Our target is a ferrous iron transporter FeoA-like domain-containing protein from Bacillota.

Target sequence: MRALPLNFLNVGEKGIIDTIVGGKKAAKRLIELGLNKGTQVEIVRNEGGRMIVALRGSKIAIGRGVAQKIMVNTVA

Starting binder, a 94-residue minibinder: SEEEERLERLYRRIKREIERVFRENGEEEEGDEEELEEMKQALLIVLAHFLEGDPLSALLRLIRYARRMARATGSRRWRKLYRFLRRIYRELAQ

Computed backbone of the complex, before any changes:
Amino acid sequence: MRALPLNFLNVGEKGIIDTIVGGKKAAKRLIELGLNKGTQVEIVRNEGGRMIVALRGSKIAIGRGVAQKIMVNTVA
Amino acid sequence: SEEEERLERLYRRIKREIERVFRENGEEEEGDEEELEEMKQALLIVLAHFLEGDPLSALLRLIRYARRMARATGSRRWRKLYRFLRRIYRELAQ
């Protein structure tokens, strides 16, 4: 099963982070936000330009450019 | 099979429309060429699921994304893509 860019998940869907496109600098920034490989996120809001995801009891805002670089596997 | 050939034809139609829409200059916002290319590639990654998994699910993800982008940007590009994808959805449901 191929991973999807995070911003293509619908509100209420959950995903497990698989990989981050864009090299080590982009990956480092996302890991610092808690968005590392294996982390489960839930889509709280997705408005085209920005999205809000939930992880470990916290919510974080992610811009479209960043979100499309985060590849996730969907959870049923 | 006949169904696989049908899905491949629909895939090609969707791919061509994505590529056409992203070639257009128009009501483009301030986004640079690199950002547009990244958006196109993200759409194509999702489109790959059309042939590799569940075509209806992949198509619905593309439709919902195009609608969100049309609402967020007011862009004719995204509105045209949205309408095209809905037409494909209706054809697939026949």
């Amino acid at each position: 099963m191929r991973a999807l860019p995070l911003n293509f998940l619908n509100v209420g869907e959950k995903g497990i982070i698989d990989t981050i496109v864009g090299g080590k600098k982009a990956a480092k920034r996302l890991i610092e936000l808690g968005l590392n490989k294996g982390t489960q996120v839930e889509i709280v809001r997705n408005e085209g330009g920005r999205m809000i995801v939930a992880l470990r009891g916290s919510k974080i805002a992610i811009g479209r450019g960043v979100a499309q670089k985060i590849m996730v596997n969907t959870v049923a | 099979s006949e169904e696989e050939e049908r899905l491949e034809r629909l895939y090609r139609r969707i791919k061509r429309e994505i590529e056409r829409v992203f070639r257009e200059n128009g009501e483009e916002e301030e986004g640079d060429e690199e950002e547009l290319e990244e958006m196109k590639q993200a759409l194509l990654i999702v489109l790959a699921h059309f042939l590799e998994g569940d075509p209806l699910s992949a198509l619905l993800r593309l439709i919902r994304y195009a609608r969100r982008m049309a609402r967020a940007t007011g862009s004719r590009r995204w509105r045209k893509l949205y309408r095209f994808l809905r037409r494909i959805y209706r054809e697939l449901a026949q």

Every structure and every outcome you'll hear about is computed; nobody has measured any of it.

Round one is A42I+A48Y, two mutations in the binder's helix 2, made on the starting design. As a result of A42I+A48Y, predicted affinity decreases sharply. Before the change, the binder's A42 rests on the target's F8, and A48 just grazes the target's R2. Afterwards I42 touches the target's P5, F8 and Q68, while Y48 finds nothing steady. The neighbours shift too: the binder's I45 lets go of P5, and H49 trades the backbone of R2 for that of A3. My inference is that position 42 has little room for a larger side chain. The starting design stays the current lead.

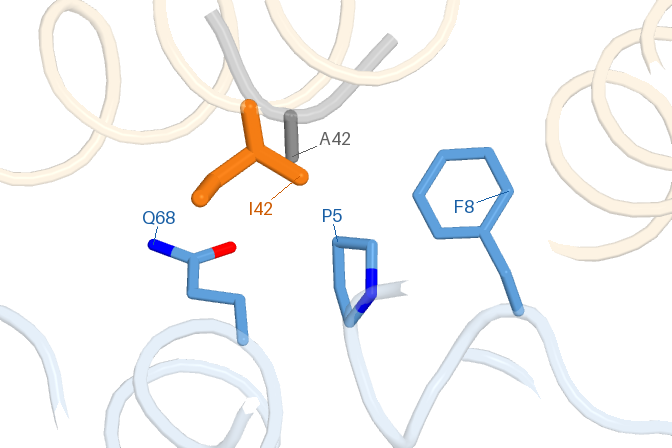
Close-up of A42I, with the old side chain in gray, the new one in orange, and the target's P5, F8 and Q68 in blue. These views use one predicted model apiece and draw its polar contacts as dashes; some don't hold up in repeat predictions, and the text doesn't count them.

Round two is V46I+E52Q, one mutation in helix 2 and one in the loop after it. The V46I+E52Q variant of the binder loses a lot of affinity, by prediction. I46 still covers the target's L4, P5 and F8, just as V46 does. At 52, the glutamate's salt bridge with the target's R2 becomes a hydrogen bond, because glutamine has no charge. The binder's H49 also loses its hydrogen bond to the backbone of R2 and its contact with L4. The lost charge pair probably contributes, but we can't separate the two mutations. The lead is unchanged.

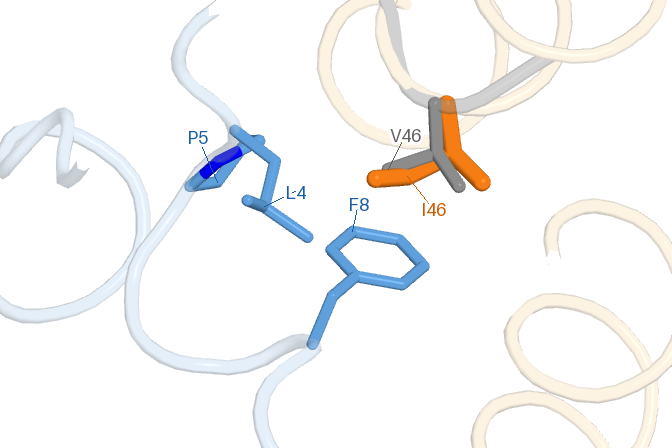
Close-up of V46I, with the target's L4, P5 and F8.

Round three is E35L+H49Q, both in helix 2. Judged against the current lead, E35L+H49Q confers much diminished predicted binding to the target. E35 starts out in a salt bridge with the target's R64. L35 only brushes R64, G65 and Q68. Q49, meanwhile, keeps the histidine's contacts with R2 and L4 and adds a hydrogen bond to the backbone of A3. So the visible loss is at 35, where an uncharged leucine can't pair with a positive arginine. That's the likelier culprit, though still an inference. We stay with the starting design.

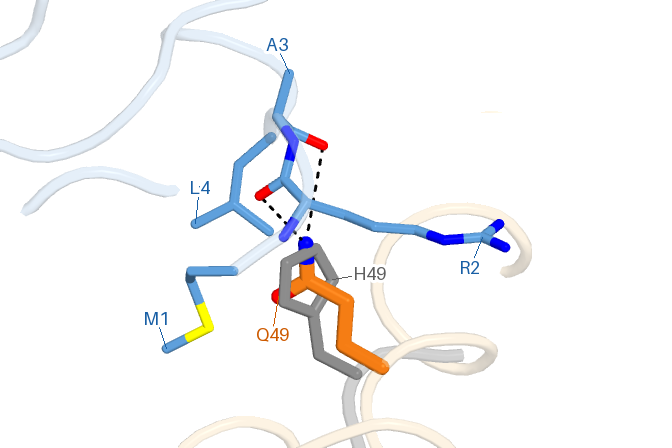
Close-up of H49Q, with the target's M1, R2, A3 and L4.

Round four is L43F+Y65N, one mutation in helix 2 and one in helix 3. Quick pass on L43F+Y65N: it seems to help predicted binding. Both L43 and its replacement F43 sit against the target's F8. At 65, tyrosine hydrogen-bonds to N7 and touches both N7 and F8; the shorter asparagine bonds to the backbone of N7 and keeps F8. Around them, the binder's A42 now meets P5, and R68 swaps its bonds to N46 and the backbone of N7 for one to N10, while also reaching G48. An aromatic ring at 43 facing the ring of F8 may help, but the two mutations came together and neither gets the credit. Both are carried forward in a new current lead.

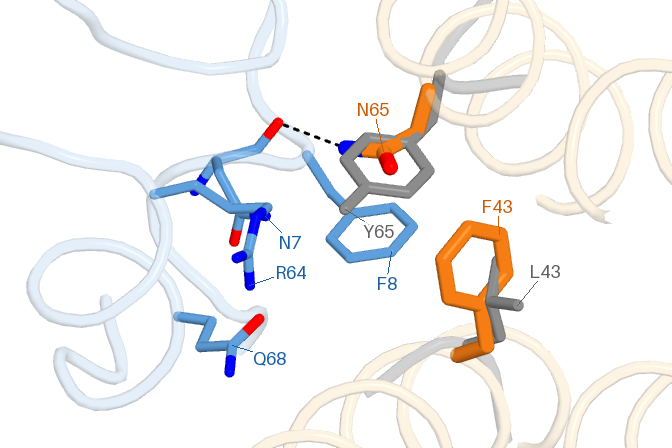
Close-up of Y65N and L43F, with the target's N7, F8, R64 and Q68.

Round five is A42F+N65V, at two positions that face the target's F8 region. Swap in A42F+N65V and the binder ends up far weaker, according to the prediction. In the lead, A42 lies against P5, while N65 bonds to the backbone of N7 and touches F8. For the variant, the model offers no binding arrangement it trusts, so there are no new contacts to read. Phenylalanine is much bigger than alanine, and valine's side chain can't hydrogen-bond; either could plausibly hurt. The round-four design remains the lead.

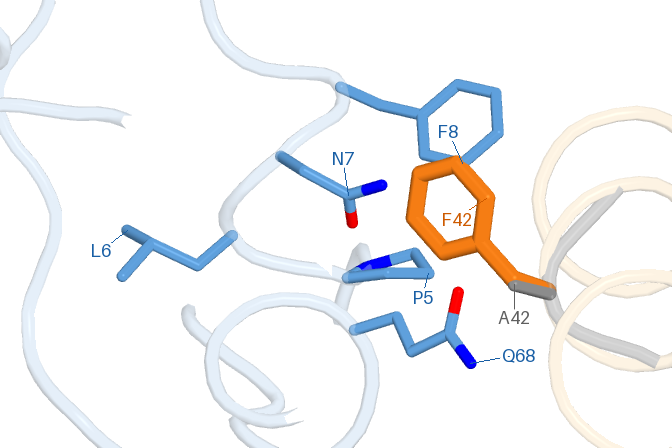
Close-up of A42F, the variant laid onto the earlier design's pose, with the target's P5, L6, N7, F8 and Q68.

Round six is I45W+L62M+M69Q, one mutation in helix 2 and two in helix 3. As a result of I45W+L62M+M69Q, predicted affinity decreases. And yet look at the contacts. I45 touches the target's P5 and M71; W45 keeps both, adds R2, and bonds to the backbone of A3. M69 rests on G48 and R64; Q69 still reaches both, now with hydrogen bonds. Position 62 only skims F8 either way. The binder's R68 goes back to N46 and the backbone of N7, giving up N10 and G48. On paper that's a richer interface, so the contacts don't explain the drop. The lead stands.

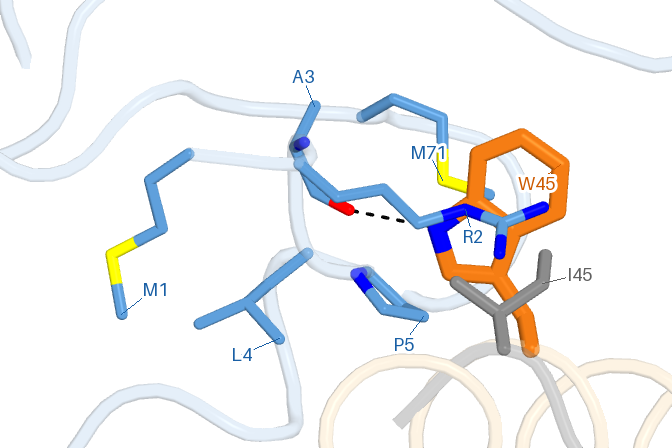
Close-up of I45W, with the target's M1, R2, A3, L4, P5 and M71.

Round seven is F43I+R61H+N65I, one mutation in helix 2 and two in helix 3. The F43I+R61H+N65I variant of the binder loses a great deal of affinity in the prediction. Look at what R61 does in the lead: it lies against the target's L4, bonds to the backbone of F8, and forms a salt bridge with E13. F43 and N65 both touch F8 nearby. The variant has no pose we can rely on. Histidine is smaller than arginine and mostly uncharged at neutral pH, so it probably can't fill all three roles. With three mutations at once, that remains a suspicion. No change of lead.

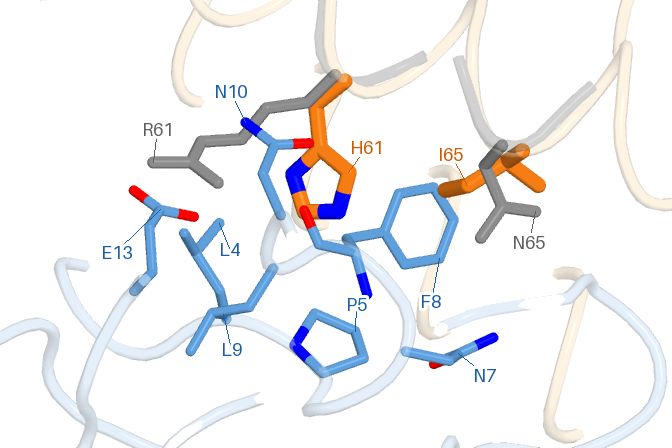
Close-up of R61H and N65I, the variant laid onto the earlier design's pose, with the target's L4, P5, N7, F8, L9, N10 and E13.

Round eight is A42M+R61M+R68W, again spread over helices 2 and 3. Judged against the current lead, A42M+R61M+R68W is predicted to confer much poorer binding to the target. A42 lies on P5, R61 holds L4, F8 and E13, and R68 bonds to N10 while touching N46 and G48. Again the model gives no trustworthy pose. Two positive charges go at once, and an uncharged methionine at 61 can't form a salt bridge with the target's acidic E13. That's a reasonable guess at part of the loss. The lead holds its place.

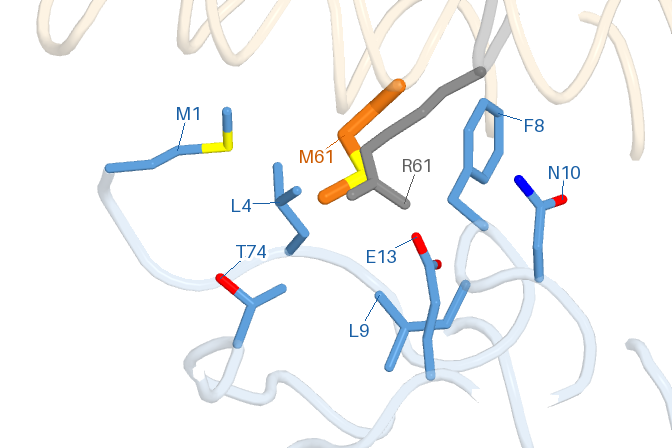
Close-up of R61M, with the target's M1, L4, F8, L9, N10, E13 and T74.

Round nine is V46E+N65Y, which brings back the original tyrosine at 65 and puts an acid at 46. Quick pass on V46E+N65Y: it seems to hurt predicted binding badly. V46 sits among the target's L4, P5 and F8, all nonpolar. N65 has its bond to the backbone of N7 and its contact with F8. No pose for the variant earns confidence. Burying a negative charge against those three nonpolar residues is costly, and I'd infer that's a large part of it. We keep the lead as it is.

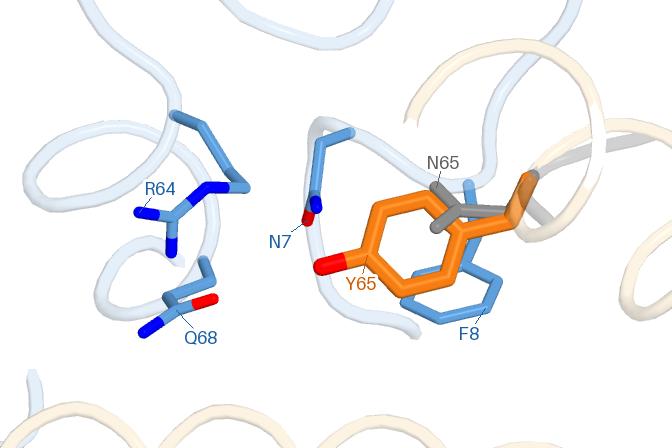
Close-up of N65Y, the variant laid onto the earlier design's pose, with the target's N7, F8, R64 and Q68.

Round ten is A42I+I45E, two neighbours on helix 2. Swap in A42I+I45E and the binder ends up much weaker, as modelled. In the lead, A42 touches P5, and I45 covers P5 and M71. The variant again comes without a dependable pose. Glutamate brings a charge to a spot where isoleucine meets a proline and a methionine, which is a plausible reason for the drop, with the extra bulk at 42 as a second candidate. Neither mutation is kept.

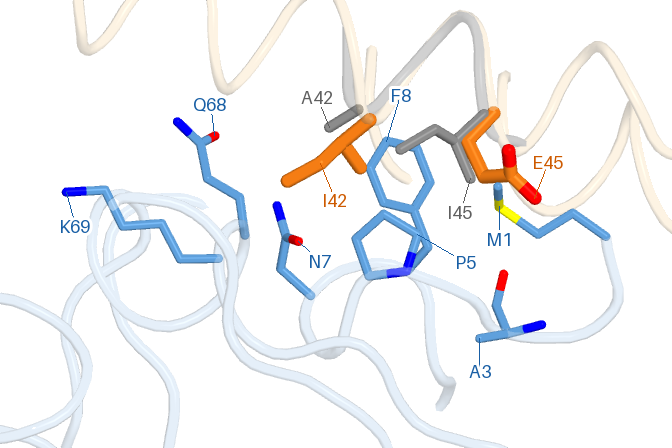
Close-up of I45E and A42I, the variant laid onto the earlier design's pose, with the target's M1, A3, P5, N7, F8, Q68 and K69.

Round eleven is E30G+N65Y, so tyrosine returns to 65, this time beside a loop mutation. As a result of E30G+N65Y, affinity is expected to decrease. Position 30 has no steady target contact before or after. Y65 recovers its hydrogen bond to N7 and touches N7 and F8. The binder's R68 returns to N46 and the backbone of N7, and loses N10 and G48. By count, nothing much is missing, so the contacts don't settle why this is worse. Tyrosine at 65 is the natural suspect, since it alone touches the target, but glycine could also affect the loop itself. Asparagine stays at 65.

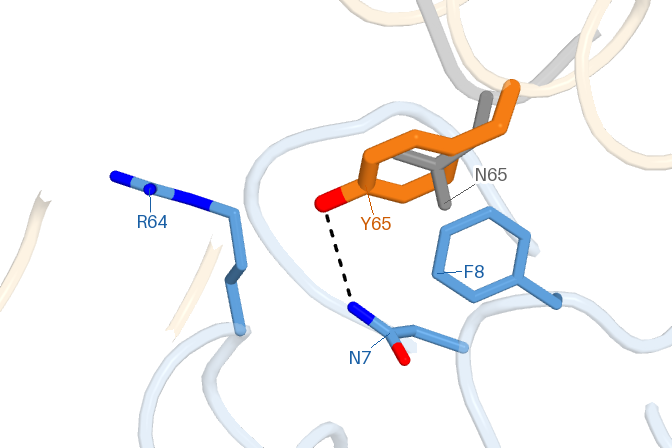
Close-up of N65Y, with the target's N7, F8 and R64.

Round twelve is A42Q+A72G, one mutation in helix 2 and one in helix 3. The A42Q+A72G variant of the binder loses much of its predicted affinity. Q42 touches P5 and F8 and bonds to the backbone of Q68, which is more than A42 manages. G72 gives up only a faint brush with E47 and G49. Elsewhere the binder's E38 gains a bond to Q68, and R68 one to the backbone of N46. The added contacts don't rescue it. Once more a larger side chain at 42 goes with a large drop, which fits the idea of a tight spot. The lead is untouched.

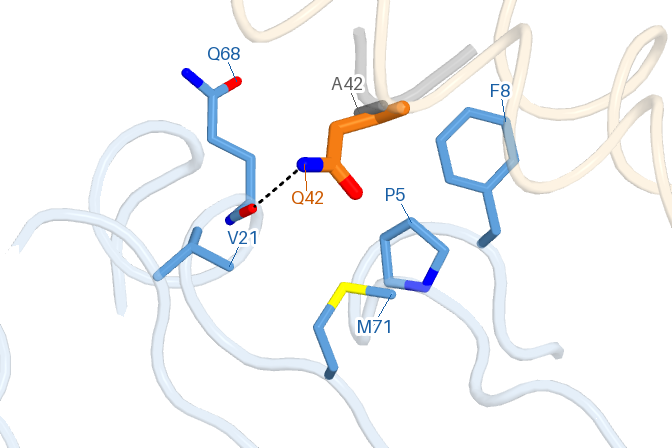
Close-up of A42Q, with the target's P5, F8, V21, Q68 and M71.

Round thirteen is M39E+R64Q+M69I, one mutation in helix 2 and two in helix 3, all on the binder. Judged against the current lead, M39E+R64Q+M69I confers no real change in predicted binding to the target. E39 forms a salt bridge with the target's R64 and touches Q68, but the binder's E35 loses its own bridge to that same arginine. The binder's Q64 now only grazes N10, and I69 keeps R64 but drops G48, which A72 picks up. N65 loses its bond to the backbone of N7, while R68 gains one there and another to N46. My reading is that the charge pair simply passes from 35 to 39. With no gain, the lead stays put.

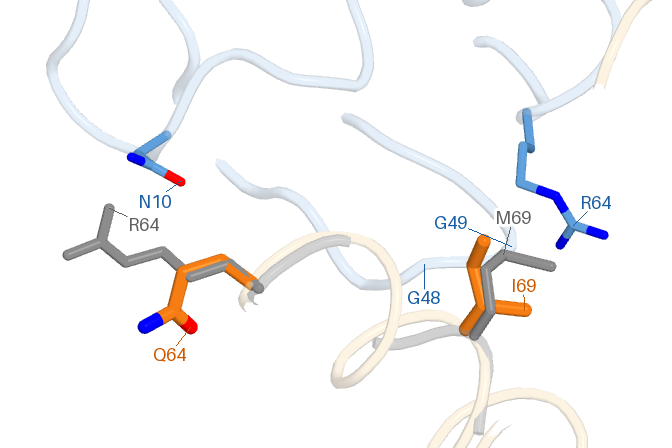
Close-up of M69I and R64Q, with the target's N10, G48, G49 and R64.

Round fourteen is H49V+L62F, one mutation in helix 2 and one in helix 3. Quick pass on H49V+L62F: it seems to hurt predicted binding severely. H49 touches the target's R2 and L4, and L62 only skims F8. The variant yields no pose worth trusting, so the contacts can't tell us which mutation matters, or why. Both are dropped.

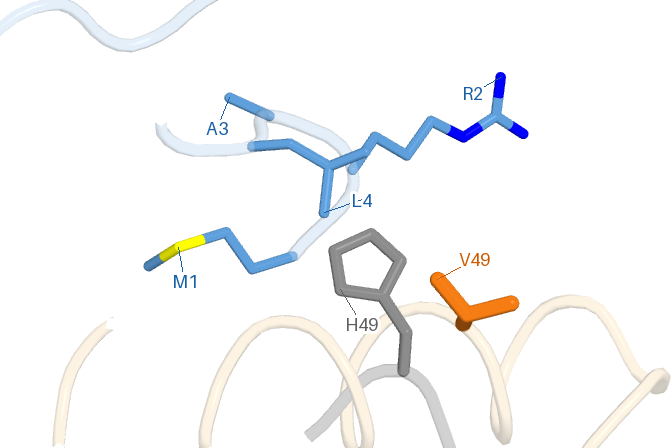
Close-up of H49V, the variant laid onto the earlier design's pose, with the target's M1, R2, A3 and L4.

Round fifteen is H49W+L62M+N65L, with tryptophan at 49 and two changes in helix 3. Swap in H49W+L62M+N65L and the binder ends up far weaker, on the model's account. W49 still touches R2 and L4, M62 still skims F8, and L65 still touches F8. What's gone at 65 is the bond to the backbone of N7, since leucine's side chain can't hydrogen-bond. The binder's V46 also loses P5, and R68 loses G48. There are gains: D54 pairs with R2, M39 touches Q68, and E35 bonds to Q68 through its own backbone. The lost bond at 65 may contribute, but it can't be isolated here. Same lead as before.

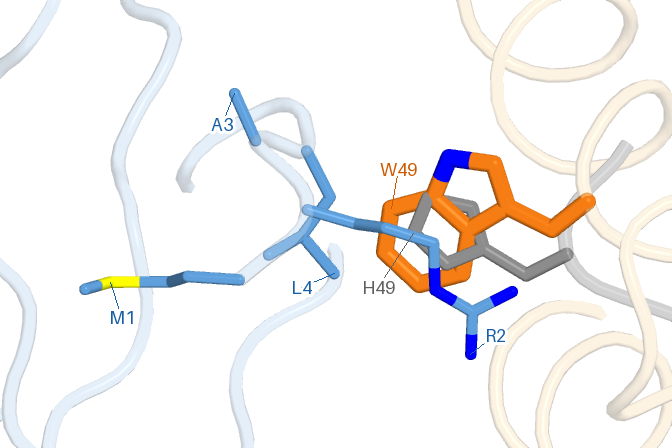
Close-up of H49W, with the target's M1, R2, A3 and L4.

Round sixteen is E35S+V46I+R64Y, two mutations in helix 2 and one in helix 3. As a result of E35S+V46I+R64Y, predicted affinity decreases steeply. In the lead, E35 pairs with the target's R64, V46 covers L4, P5 and F8, and the binder's own R64 touches N10. The variant has no reliable pose. Serine is small and uncharged, so the salt bridge can't survive at 35, and that's my best inference. The lead carries on.

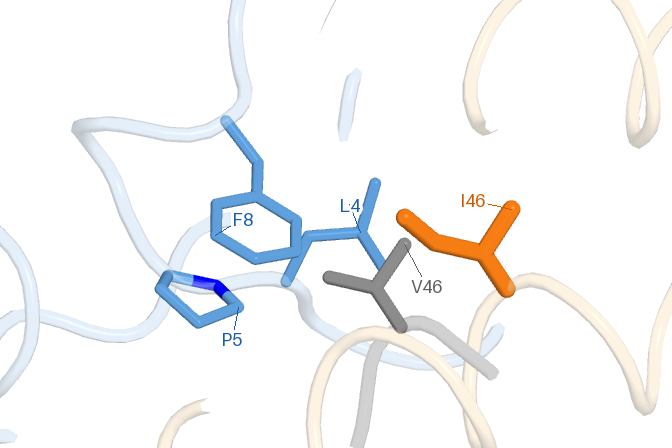
Close-up of V46I, with the target's L4, P5 and F8.

Round seventeen is M39E+Q41R+A58I, two mutations in helix 2 and one at 58 in helix 3. The M39E+Q41R+A58I variant of the binder gains affinity, as predicted. E39 keeps the methionine's contact with the target's R64 and adds a salt bridge, while E35 lets its bridge go. R41, like Q41, touches nothing steadily. I58 meets the target's M1, where A58 reaches nothing. A42 moves from P5 to Q68, and N65 picks up a bond to R64. A nonpolar side chain meeting a methionine is a sensible source of help, but no round isolates it. All three mutations are carried forward, and this is the new current lead.

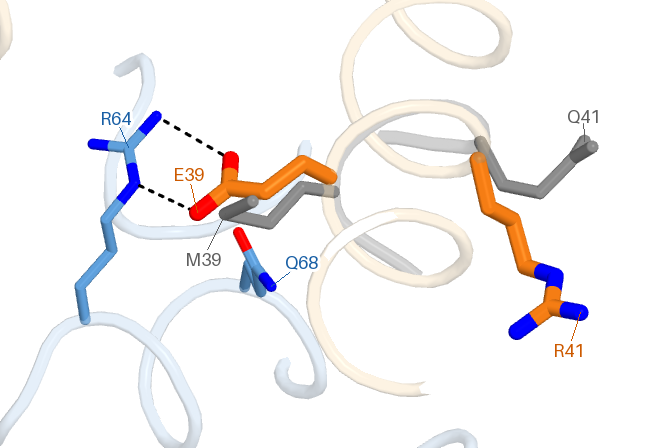
Close-up of M39E and Q41R, with the target's R64 and Q68.

Round eighteen is E52L+A72D, one mutation in the loop and one in helix 3. Judged against the current lead, E52L+A72D confers about the same predicted binding to the target. In this lead E52 has no steady contact, so there's no salt bridge to lose, and L52 merely brushes R2. D72 gains a bond to the backbone of G49, where A72 only grazes E47. Against that, I58 loses M1. Small gains and losses may roughly cancel. The lead keeps its place.

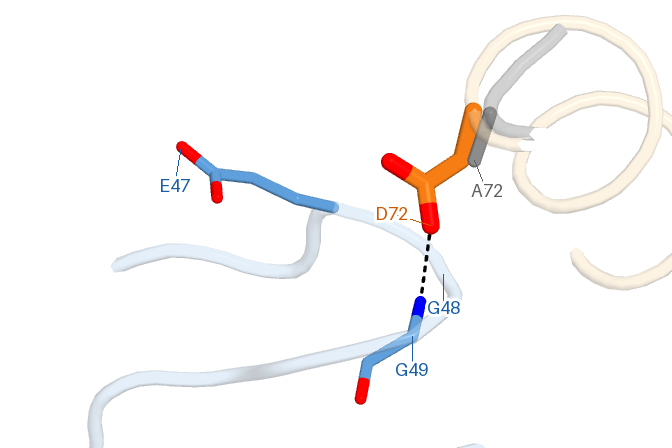
Close-up of A72D, with the target's E47, G48 and G49.

So the overall best is the round-seventeen design, which differs from the start by M39E, Q41R, L43F, A58I and Y65N. Its predicted binding is far better than the starting design's.

Final binder: SEEEERLERLYRRIKREIERVFRENGEEEEGDEEELEEEKRAFLIVLAHFLEGDPLSILLRLIRNARRMARATGSRRWRKLYRFLRRIYRELAQ

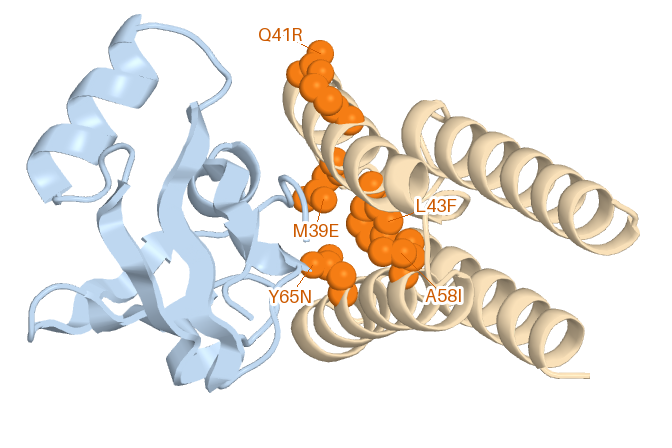
The whole final complex, with the target in pale blue, the binder in pale orange, and the side chains that differ from the start as orange spheres.

What does this target want, then? The predictions favor a nonpolar face on the binder's helix 2, set against the target's L4, P5, F8 and M71. At 45 and 46, keep isoleucine and valine: both rounds that put an acid there fall far behind, and even the nonpolar swaps, I45W and V46I, appear only in losing rounds. At 43, phenylalanine against F8 is favored, though it arrived together with Y65N. At 42, stay small. Isoleucine, phenylalanine, methionine and glutamine all sit in rounds with large drops, though never alone.

Next, the target's R64 wants an acid. Glutamate at 35 or at 39 can supply it, and the final design uses 39. Losing the acid at 35 with none at 39 goes with large drops, always alongside other changes.

On helix 3, the predictions favor arginine at 61, which serves L4, the backbone of F8 and the acidic E13 together. They favor asparagine at 65, a modest polar side chain that reaches the backbone of N7; valine, isoleucine, leucine and tyrosine there all come in losing rounds. Arginine at 68 serves N10, N46 and G48, and its one replacement, tryptophan, falls in a poor round. At 69, methionine covers G48 and R64, and isoleucine appears in a round that holds level. Isoleucine at 58 can reach M1, but that contact can vanish without a predicted cost.

H49 is the open puzzle: glutamine, valine and tryptophan all come with large drops, and the contacts don't say why. So the things to avoid are charge against the nonpolar patch, bulk at 42, and the assumption that a longer list of contacts means stronger predicted binding.